The surface this binder covers is made of loops and short stretches of helix, where aromatic side chains lie among charged and polar ones. It belongs to a polysaccharide deacetylase family protein from Actinomycetes, and the sequence shown may be a single domain of that protein.

Target: MTYDDGPGEFTAGVLNELAARRASATFFLIGSRVASNAALARRMVAEGHLVGSHTWSHTALPKTTPAKAVDELRKTDAAILAATGVPVKIFRPPWGEYDESVLALAGQLAVLWDVDTFDWRQPSDDVLIGRAVNQPIPGSIVLQHDIQPNTGRTPGRIYDALLDRGFVLVNVEQLFNGQLPTSGARLSGR

Starting minibinder, 66 residues: MLHLGGKTPSVELKDYIIYFILQYIARKFYLKIVVVNKKTGKKEEKRFEISEELFDKLLDIFDKLQ

The predicted pose of the binder on its target:
């Protein structure tokens, strides 16, 4: 499971449900939210989650100047390092939007997804759960947003159903068996 | 796929399975069609940009097929 746009109102609840199941996830943080939520970011790392960059202000990286793209990435990297003590190794480009120049500027793995829950379209909880539980295959990367109230309500039911299907819930580094690619873009662990 | 609630919508033919996948990437709405040869496992795919209106209608339809 991966979560974009946090830390936010529902992040602690998602972390509680992960901890209750000894599961790991990955969080792509908006850099401008990190300093005021440093305790949550530290908790993510302490509880075995991976933390990545979602840029400073959720900027479409290929549609801004190179200088602004670097600033968005660098400031976020610095804020995460300051809060967690762990350097950033991965980013998720806002809207999944990247090109070769963005990949070169980042010098980090771009992490996309192969399962989109469309939680931001405000489906019912049962519909959201159905998408998150039934669409993944081994090695899938699932997109949700821990700023969305429906995503905040449903993690326990989603995690229990995935575990019942025999999935192991891991972070992106674990997905690559501790051999995380250092550049390029990946939609899954396959 | 139209057999398990929540699975990717599909149509099964004699020799092929055709999957229909909705995507939102780079602020554009897409329908991706994946054709799988049942004997060889070979996949061919094409992605079509669609309107937000059509995307929402298809998303609603796919959710109701569960």
């Amino acid at each position: 499971m991966t979560y974009d746009d946090g830390p936010g109102e529902f992040t602690a609840g998602v972390l509680n449900e992960l901890a209750a199941r000894r599961a790991s996830a990955t969080f792509f943080l908006i850099g401008s939210r990190v300093a005021s939520n440093a305790a949550l970011a530290r908790r993510m790392v302490a509880e075995g989650h991976l933390v990545g960059s979602h840029t400073w202000s959720h900027t479409a990286l290929p549609k801004t100047t190179p200088a602004k793209a670097v600033d968005e990435l660098r400031k976020t990297d610095a804020a995460i390092l300051a809060a967690t003590g762990v350097p950033v190794k991965i980013f998720r480009p806002p809207w999944g939007e990247y090109d070769e120049s963005v990949l070169a500027l980042a010098g980090q793995l771009a992490v996309l997804w192969d399962v989109d829950t469309f939680d931001w379209r405000q489906p019912s909880d049962d519909v959201l759960i159905g998408r998150a539980v039934n669409q993944p295959i081994p090695g899938s990367i699932v997109l949700q947003h821990d700023i969305q109230p429906n995503t905040g309500r449903t993690p326990g039911r989603i995690y229990d159903a995935l575990l019942d299907r025999g999935f192991v819930l891991v972070n992106v580094e674990q997905l690559f068996n501790g051999q995380l690619p250092t550049s390029g873009a990946r939609l899954s662990g396959r | 796929m139209l057999h398990l609630g929540g699975k990717t919508p599909s149509v099964e033919l004699k020799d092929y399975i055709i999957y229909f996948i909705l995507q939102y990437i780079a602020r554009k709405f897409y329908l991706k069609i994946v054709v799988v040869n049942k004997k060889t496992g070979k996949k061919e795919e094409k992605r079509f940009e669609i309107s937000e209106e059509l995307f929402d209608k298809l998303l609603d339809i796919f959710d109701k097929l569960q």

Every structure and effect described here comes from computer prediction, with no laboratory measurement. Each mutant is made from, and compared with, the best binder so far, called the template.

Versus the starting template, L22M is predicted to bind equally well. Leu22, on the binder's second strand, only grazes the target's Phe118, whereas the more flexible methionine packs against the ring. The binder's Phe29 meanwhile loses contact with target Trp120, which may cancel any gain. The template stays.

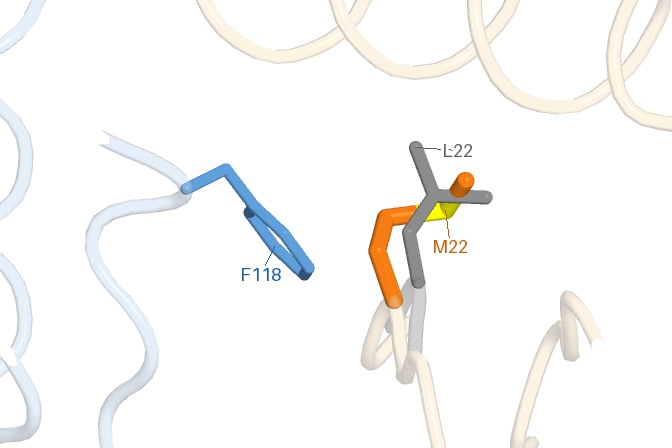
L22M beside target Phe118, with the old side chain gray, the new one orange and target residues blue. Here and below, any dashes link polar atoms that lie close in one sampled model; the description keeps to bonds found in a majority of the models.

Under G6E and E52Q together, predicted binding is worse. The binder's Gly6 sits in a loop brushing target Asn134 and Gln135, and its helical Glu52 forms a salt bridge with target Arg121. The mutant has no reliable pose, so either a stiffer loop or the missing charge could be responsible. Neither mutation is kept.

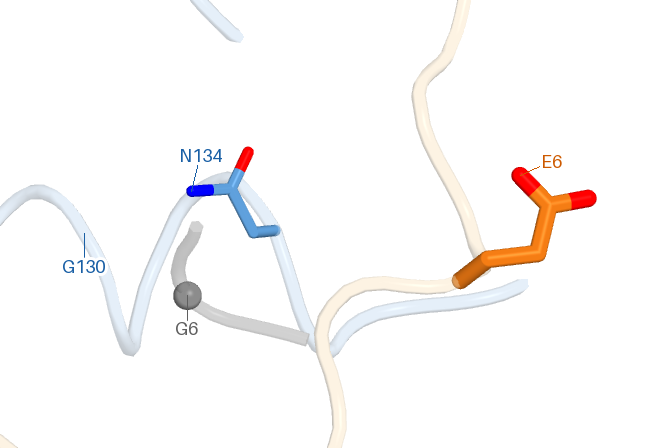
G6E near target Gly130 and Asn134, with the mutant laid onto the template's pose.

In silico, T8R should raise affinity for the target. Thr8, on the binder's first strand, has no steady partner. Arginine reaches far enough to form a salt bridge with target Asp114 and a hydrogen bond to the backbone of Gln135. These apparently outweigh its approach to the like-charged target Arg190 and the loss of the binder's Phe29 contact with Trp120. This mutant becomes the template.

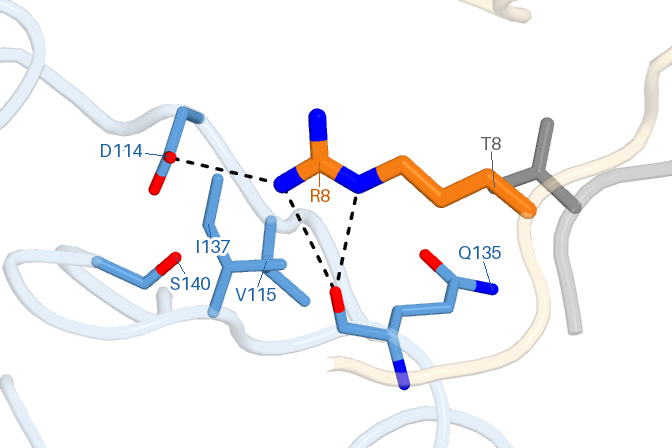
T8R among target Asp114, Val115, Gln135, Ile137 and Ser140.

Should A26V be made, recognition of the target is expected to deteriorate. Like alanine, valine in this binder loop makes a backbone hydrogen bond with target Trp95 and packs on Glu97, and the neighboring Ile25 even gains contact with target Gly96. The contacts do not explain the decline, and alanine stays.

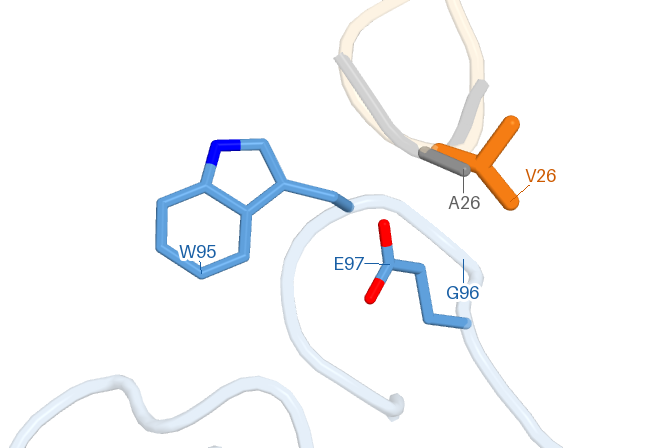
A26V beside target Trp95, Gly96 and Glu97.

Versus the template, K7L with P9T is predicted to bind far better. On the binder's first strand, Lys7 only skims target Asn134 and Gln135, while leucine packs against Phe118, Arg131 and Gln135. Position 9 has no steady contact before or after. The pose shifts: the binder's Gly6 makes backbone hydrogen bonds with target Asp114 and Asp116, and His3 meets target Leu187, although Arg8 gives up its salt bridge.

A nonpolar side chain plausibly suits a site beside an aromatic ring and an arginine better than lysine does, but removing proline may also free the backbone. Both mutations enter the template.

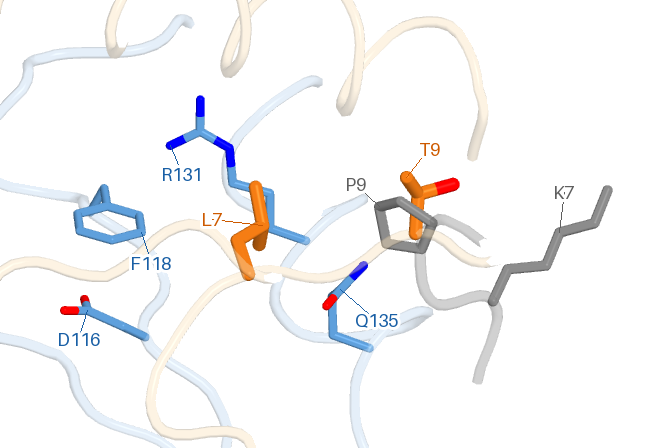
K7L and P9T with target Asp116, Phe118, Arg131 and Gln135, the old binder laid onto the new pose.

Under D63R, predicted binding is far worse. Asp63, on the binder's helix, packs on target Val127 and forms a salt bridge with Arg131. Arginine keeps the packing but replaces the bridge with a probable repulsion. The binder's His3, Gly6 and Arg8 also lose contacts, and the mutation is dropped.

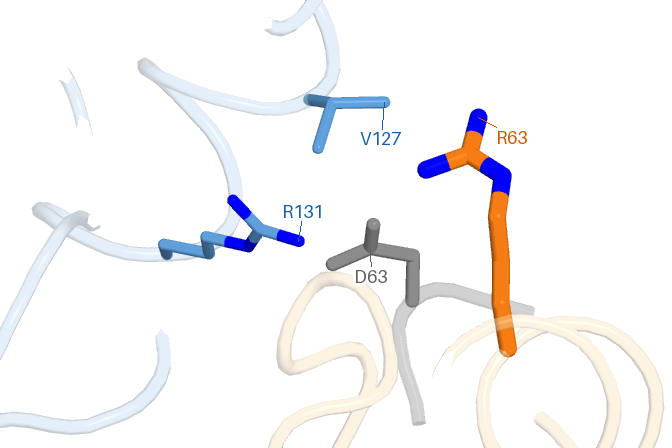
D63R facing target Val127 and Arg131.

In silico, L7N should lower affinity sharply. Asparagine still touches target Phe118 but no longer packs on Arg131 or Gln135. The binder's Gly6 loses its backbone bonds to Asp114 and Asp116, and Arg8 its bond to the Gln135 backbone. This suggests that a substantial nonpolar side chain at position 7 seats the surrounding segment. Leucine is retained.

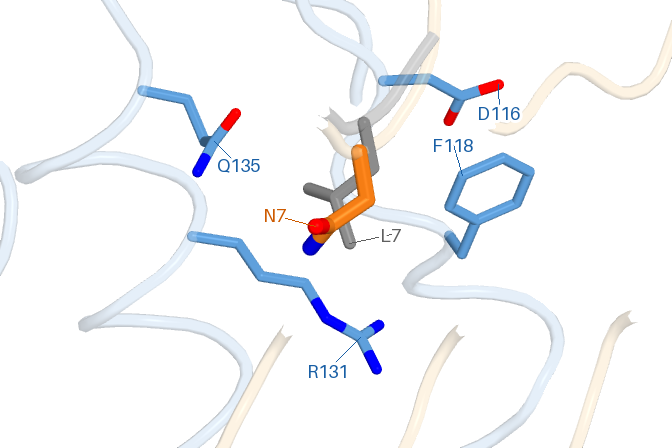
L7N among target Asp116, Phe118, Arg131 and Gln135.

Should D63L be made, modelled recognition deteriorates. Leucine preserves the packing on target Val127 but cannot form the salt bridge with Arg131. The penalty is smaller than with arginine, as expected if removing an attraction costs less than reversing it. Asp63 stays.

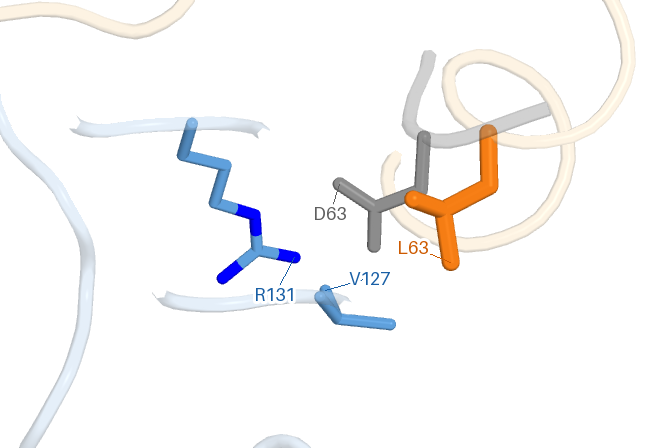
D63L facing target Val127 and Arg131.

Versus the template, L22H is predicted to bind worse. Histidine packs on target Phe118, as methionine did, but the binder's Arg8 stops packing on target Gln135 and its Leu59 on Arg131. A rigid, polar ring may fit this spot less comfortably than a flexible, nonpolar chain. Leu22 remains.

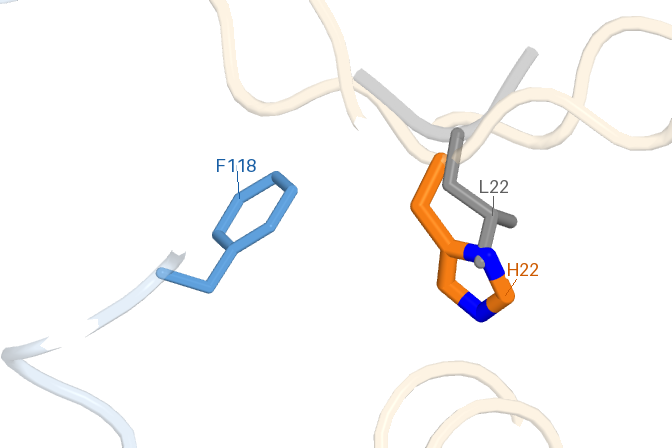
L22H beside target Phe118.

Under R27W and E52S, computed binding is far worse. The binder's loop residue Arg27 packs on target Trp95 and forms a salt bridge with Glu97, despite lying near Lys63. Tryptophan keeps only the packing. Serine at binder position 52 hardly reaches target Arg121, abandoning another bridge, and His3 leaves target Leu187. The lost charge pairs are likely causes, though their shares cannot be separated. The template is unchanged.

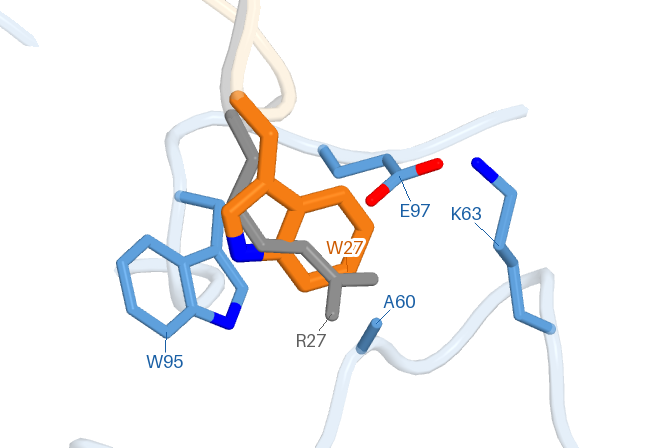
R27W near target Ala60, Lys63, Trp95 and Glu97.

In silico, R8P with A26N should greatly lower affinity. The binder's Arg8 now hydrogen bonds with target Gln135 through both backbone and side chain; proline, which has no backbone NH, merely packs there. Asparagine at position 26 still touches target Glu97 but loses the backbone bond to Trp95. The binder's Gly6 bond to Asp114 and Arg27 bridge to Glu97 also disappear. Either mutation could be at fault, and both are discarded.

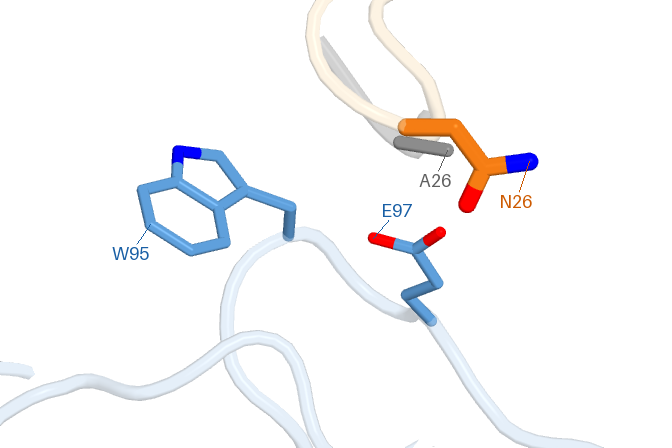
A26N beside target Trp95 and Glu97.

Should R8T be made, recognition is expected to continue essentially unaltered. Threonine keeps the binder's backbone hydrogen bond to target Gln135 while shedding arginine's other contacts. Nearby, the binder's Leu4 replaces His3 against target Leu187, and Gly5 bonds to the backbone of Trp113. Arginine helped earlier, but since the pose shifted, the backbone here seems to matter more than the side chain. The template keeps Arg8.

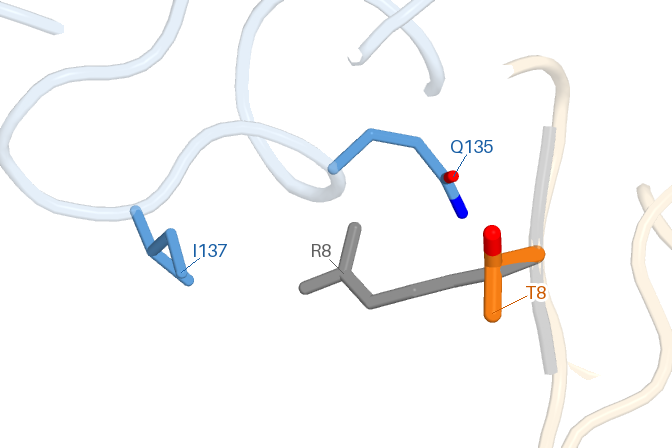
R8T beside target Gln135 and Ile137.

Versus the template, F20Y with R27G is predicted to bind worse. Position 20, on the binder's second strand, makes no steady target contact with either ring. Glycine at position 27 gives up both the packing on target Trp95 and the bridge to Glu97, making it the likelier cause, though it is not tested alone. Neither is adopted.

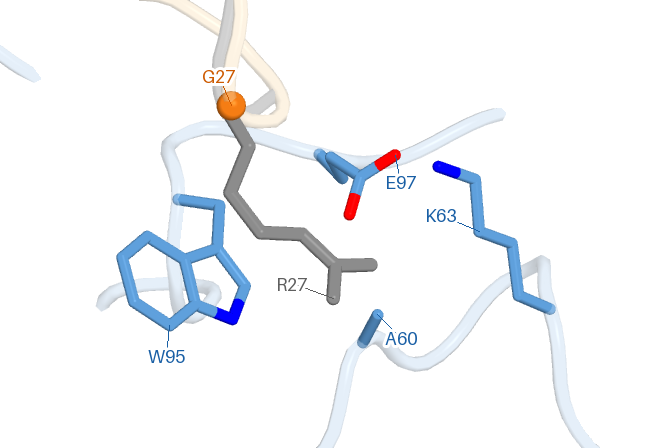
R27G near target Ala60, Lys63, Trp95 and Glu97.

Under Y24F and E45S, predicted binding is about the same. Tyr24, on the binder's second strand, packs on target Phe118 and Trp120; phenylalanine does likewise and also touches Trp95. Position 45, on the fourth strand, has no steady contact in either form. The ring appears sufficient without its hydroxyl, but the template stands.

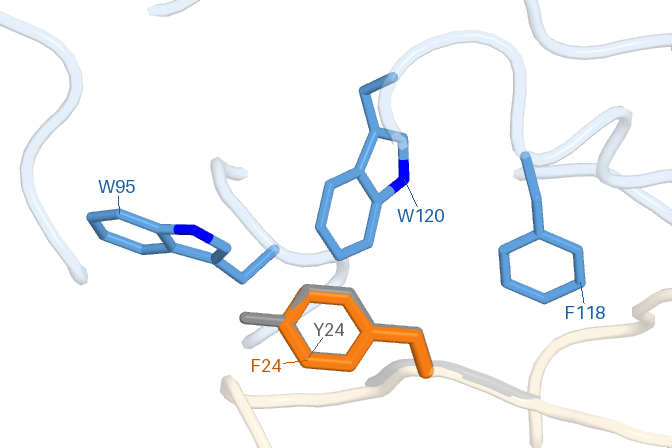
Y24F among target Trp95, Phe118 and Trp120.

In silico, L4V should leave affinity much as it is. The binder's Leu4 packs on target Asp114, whereas valine lies against Leu112 and Trp113, and the adjacent Gly5 gains a backbone bond with Trp113. This loop seems able to settle in more than one way. Leucine stays.

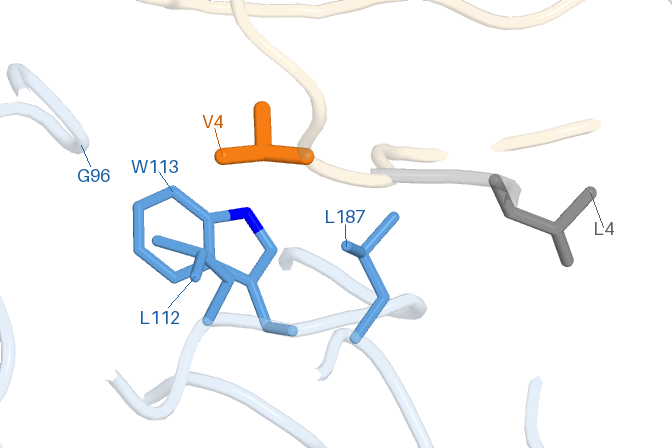
L4V with target Gly96, Leu112, Trp113 and Leu187, the old binder laid onto the new pose.

Should R27V and L59D be made, modelled recognition deteriorates severely, and no dependable pose emerges. Valine cannot reproduce the bridge from the binder's Arg27 to target Glu97. Aspartate puts a charge on the binder's helix where Leu59 packs against target Arg131, and may be costly to bury even near an arginine. The effects cannot be separated, and neither mutation is kept.

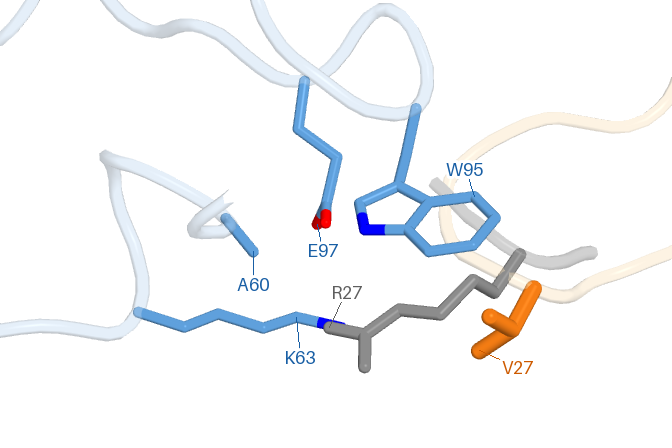
R27V near target Ala60, Lys63, Trp95 and Glu97.

Versus the template, L4F with L7Y is predicted to bind better. Phenylalanine at binder position 4 makes only glancing contact with target Asp114 and Ile137, where leucine packed on Asp114. Tyrosine at position 7 keeps leucine's partners, target Phe118, Arg131 and Gln135. Its broad ring may fill that site more fully, but the contacts do not establish which mutation helps. Both are carried forward.

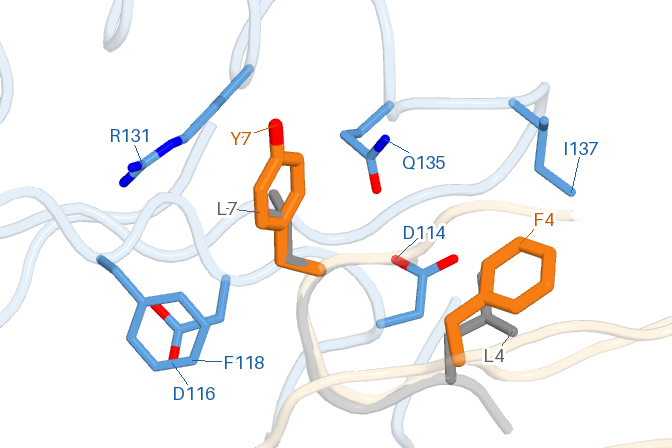
L7Y and L4F with target Asp114, Asp116, Phe118, Arg131, Gln135 and Ile137.

This mutant is the best overall. It differs from the start by L4F, K7Y, T8R and P9T, and is predicted to bind far better, with a confidently modelled interface.

Final binder: MLHFGGYRTSVELKDYIIYFILQYIARKFYLKIVVVNKKTGKKEEKRFEISEELFDKLLDIFDKLQ

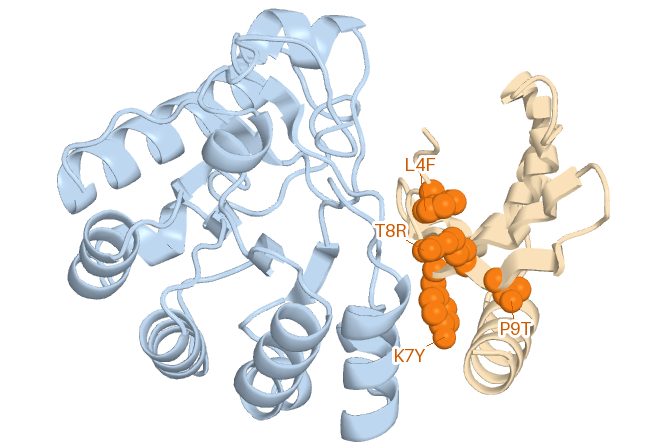
The final complex, with the target pale blue, the binder pale orange and side chains that differ from the start as orange spheres.

For this target, the predictions favor leucine or tyrosine at binder position 7, packed against target Phe118, Arg131 and Gln135. Around it, the binder's backbone supplies hydrogen bonds, from Gly5 and Gly6 to target Asp114 and Asp116 and from position 8 to Gln135. Positions 4 and 8 tolerate some variety. An aromatic ring at binder position 24, supported by Phe29, Phe55 and Leu59, covers target Phe118 and Trp120, while alanine suits position 26 against Trp95 and Glu97.

The predictions also favor complementary charges, most clearly the binder's Asp63 opposite target Arg131. The binder's Arg27 opposite Glu97, and Glu52 opposite Arg121, look worth keeping, though both are changed only in double mutants; Asp56 also meets Arg121 but is untested. The models disfavor asparagine at position 7, histidine at 22, valine at 26 and loss of the acid at 63, above all to arginine. Less certainly, they disfavor glutamate at 6, proline at 8, asparagine at 26 and aspartate at 59.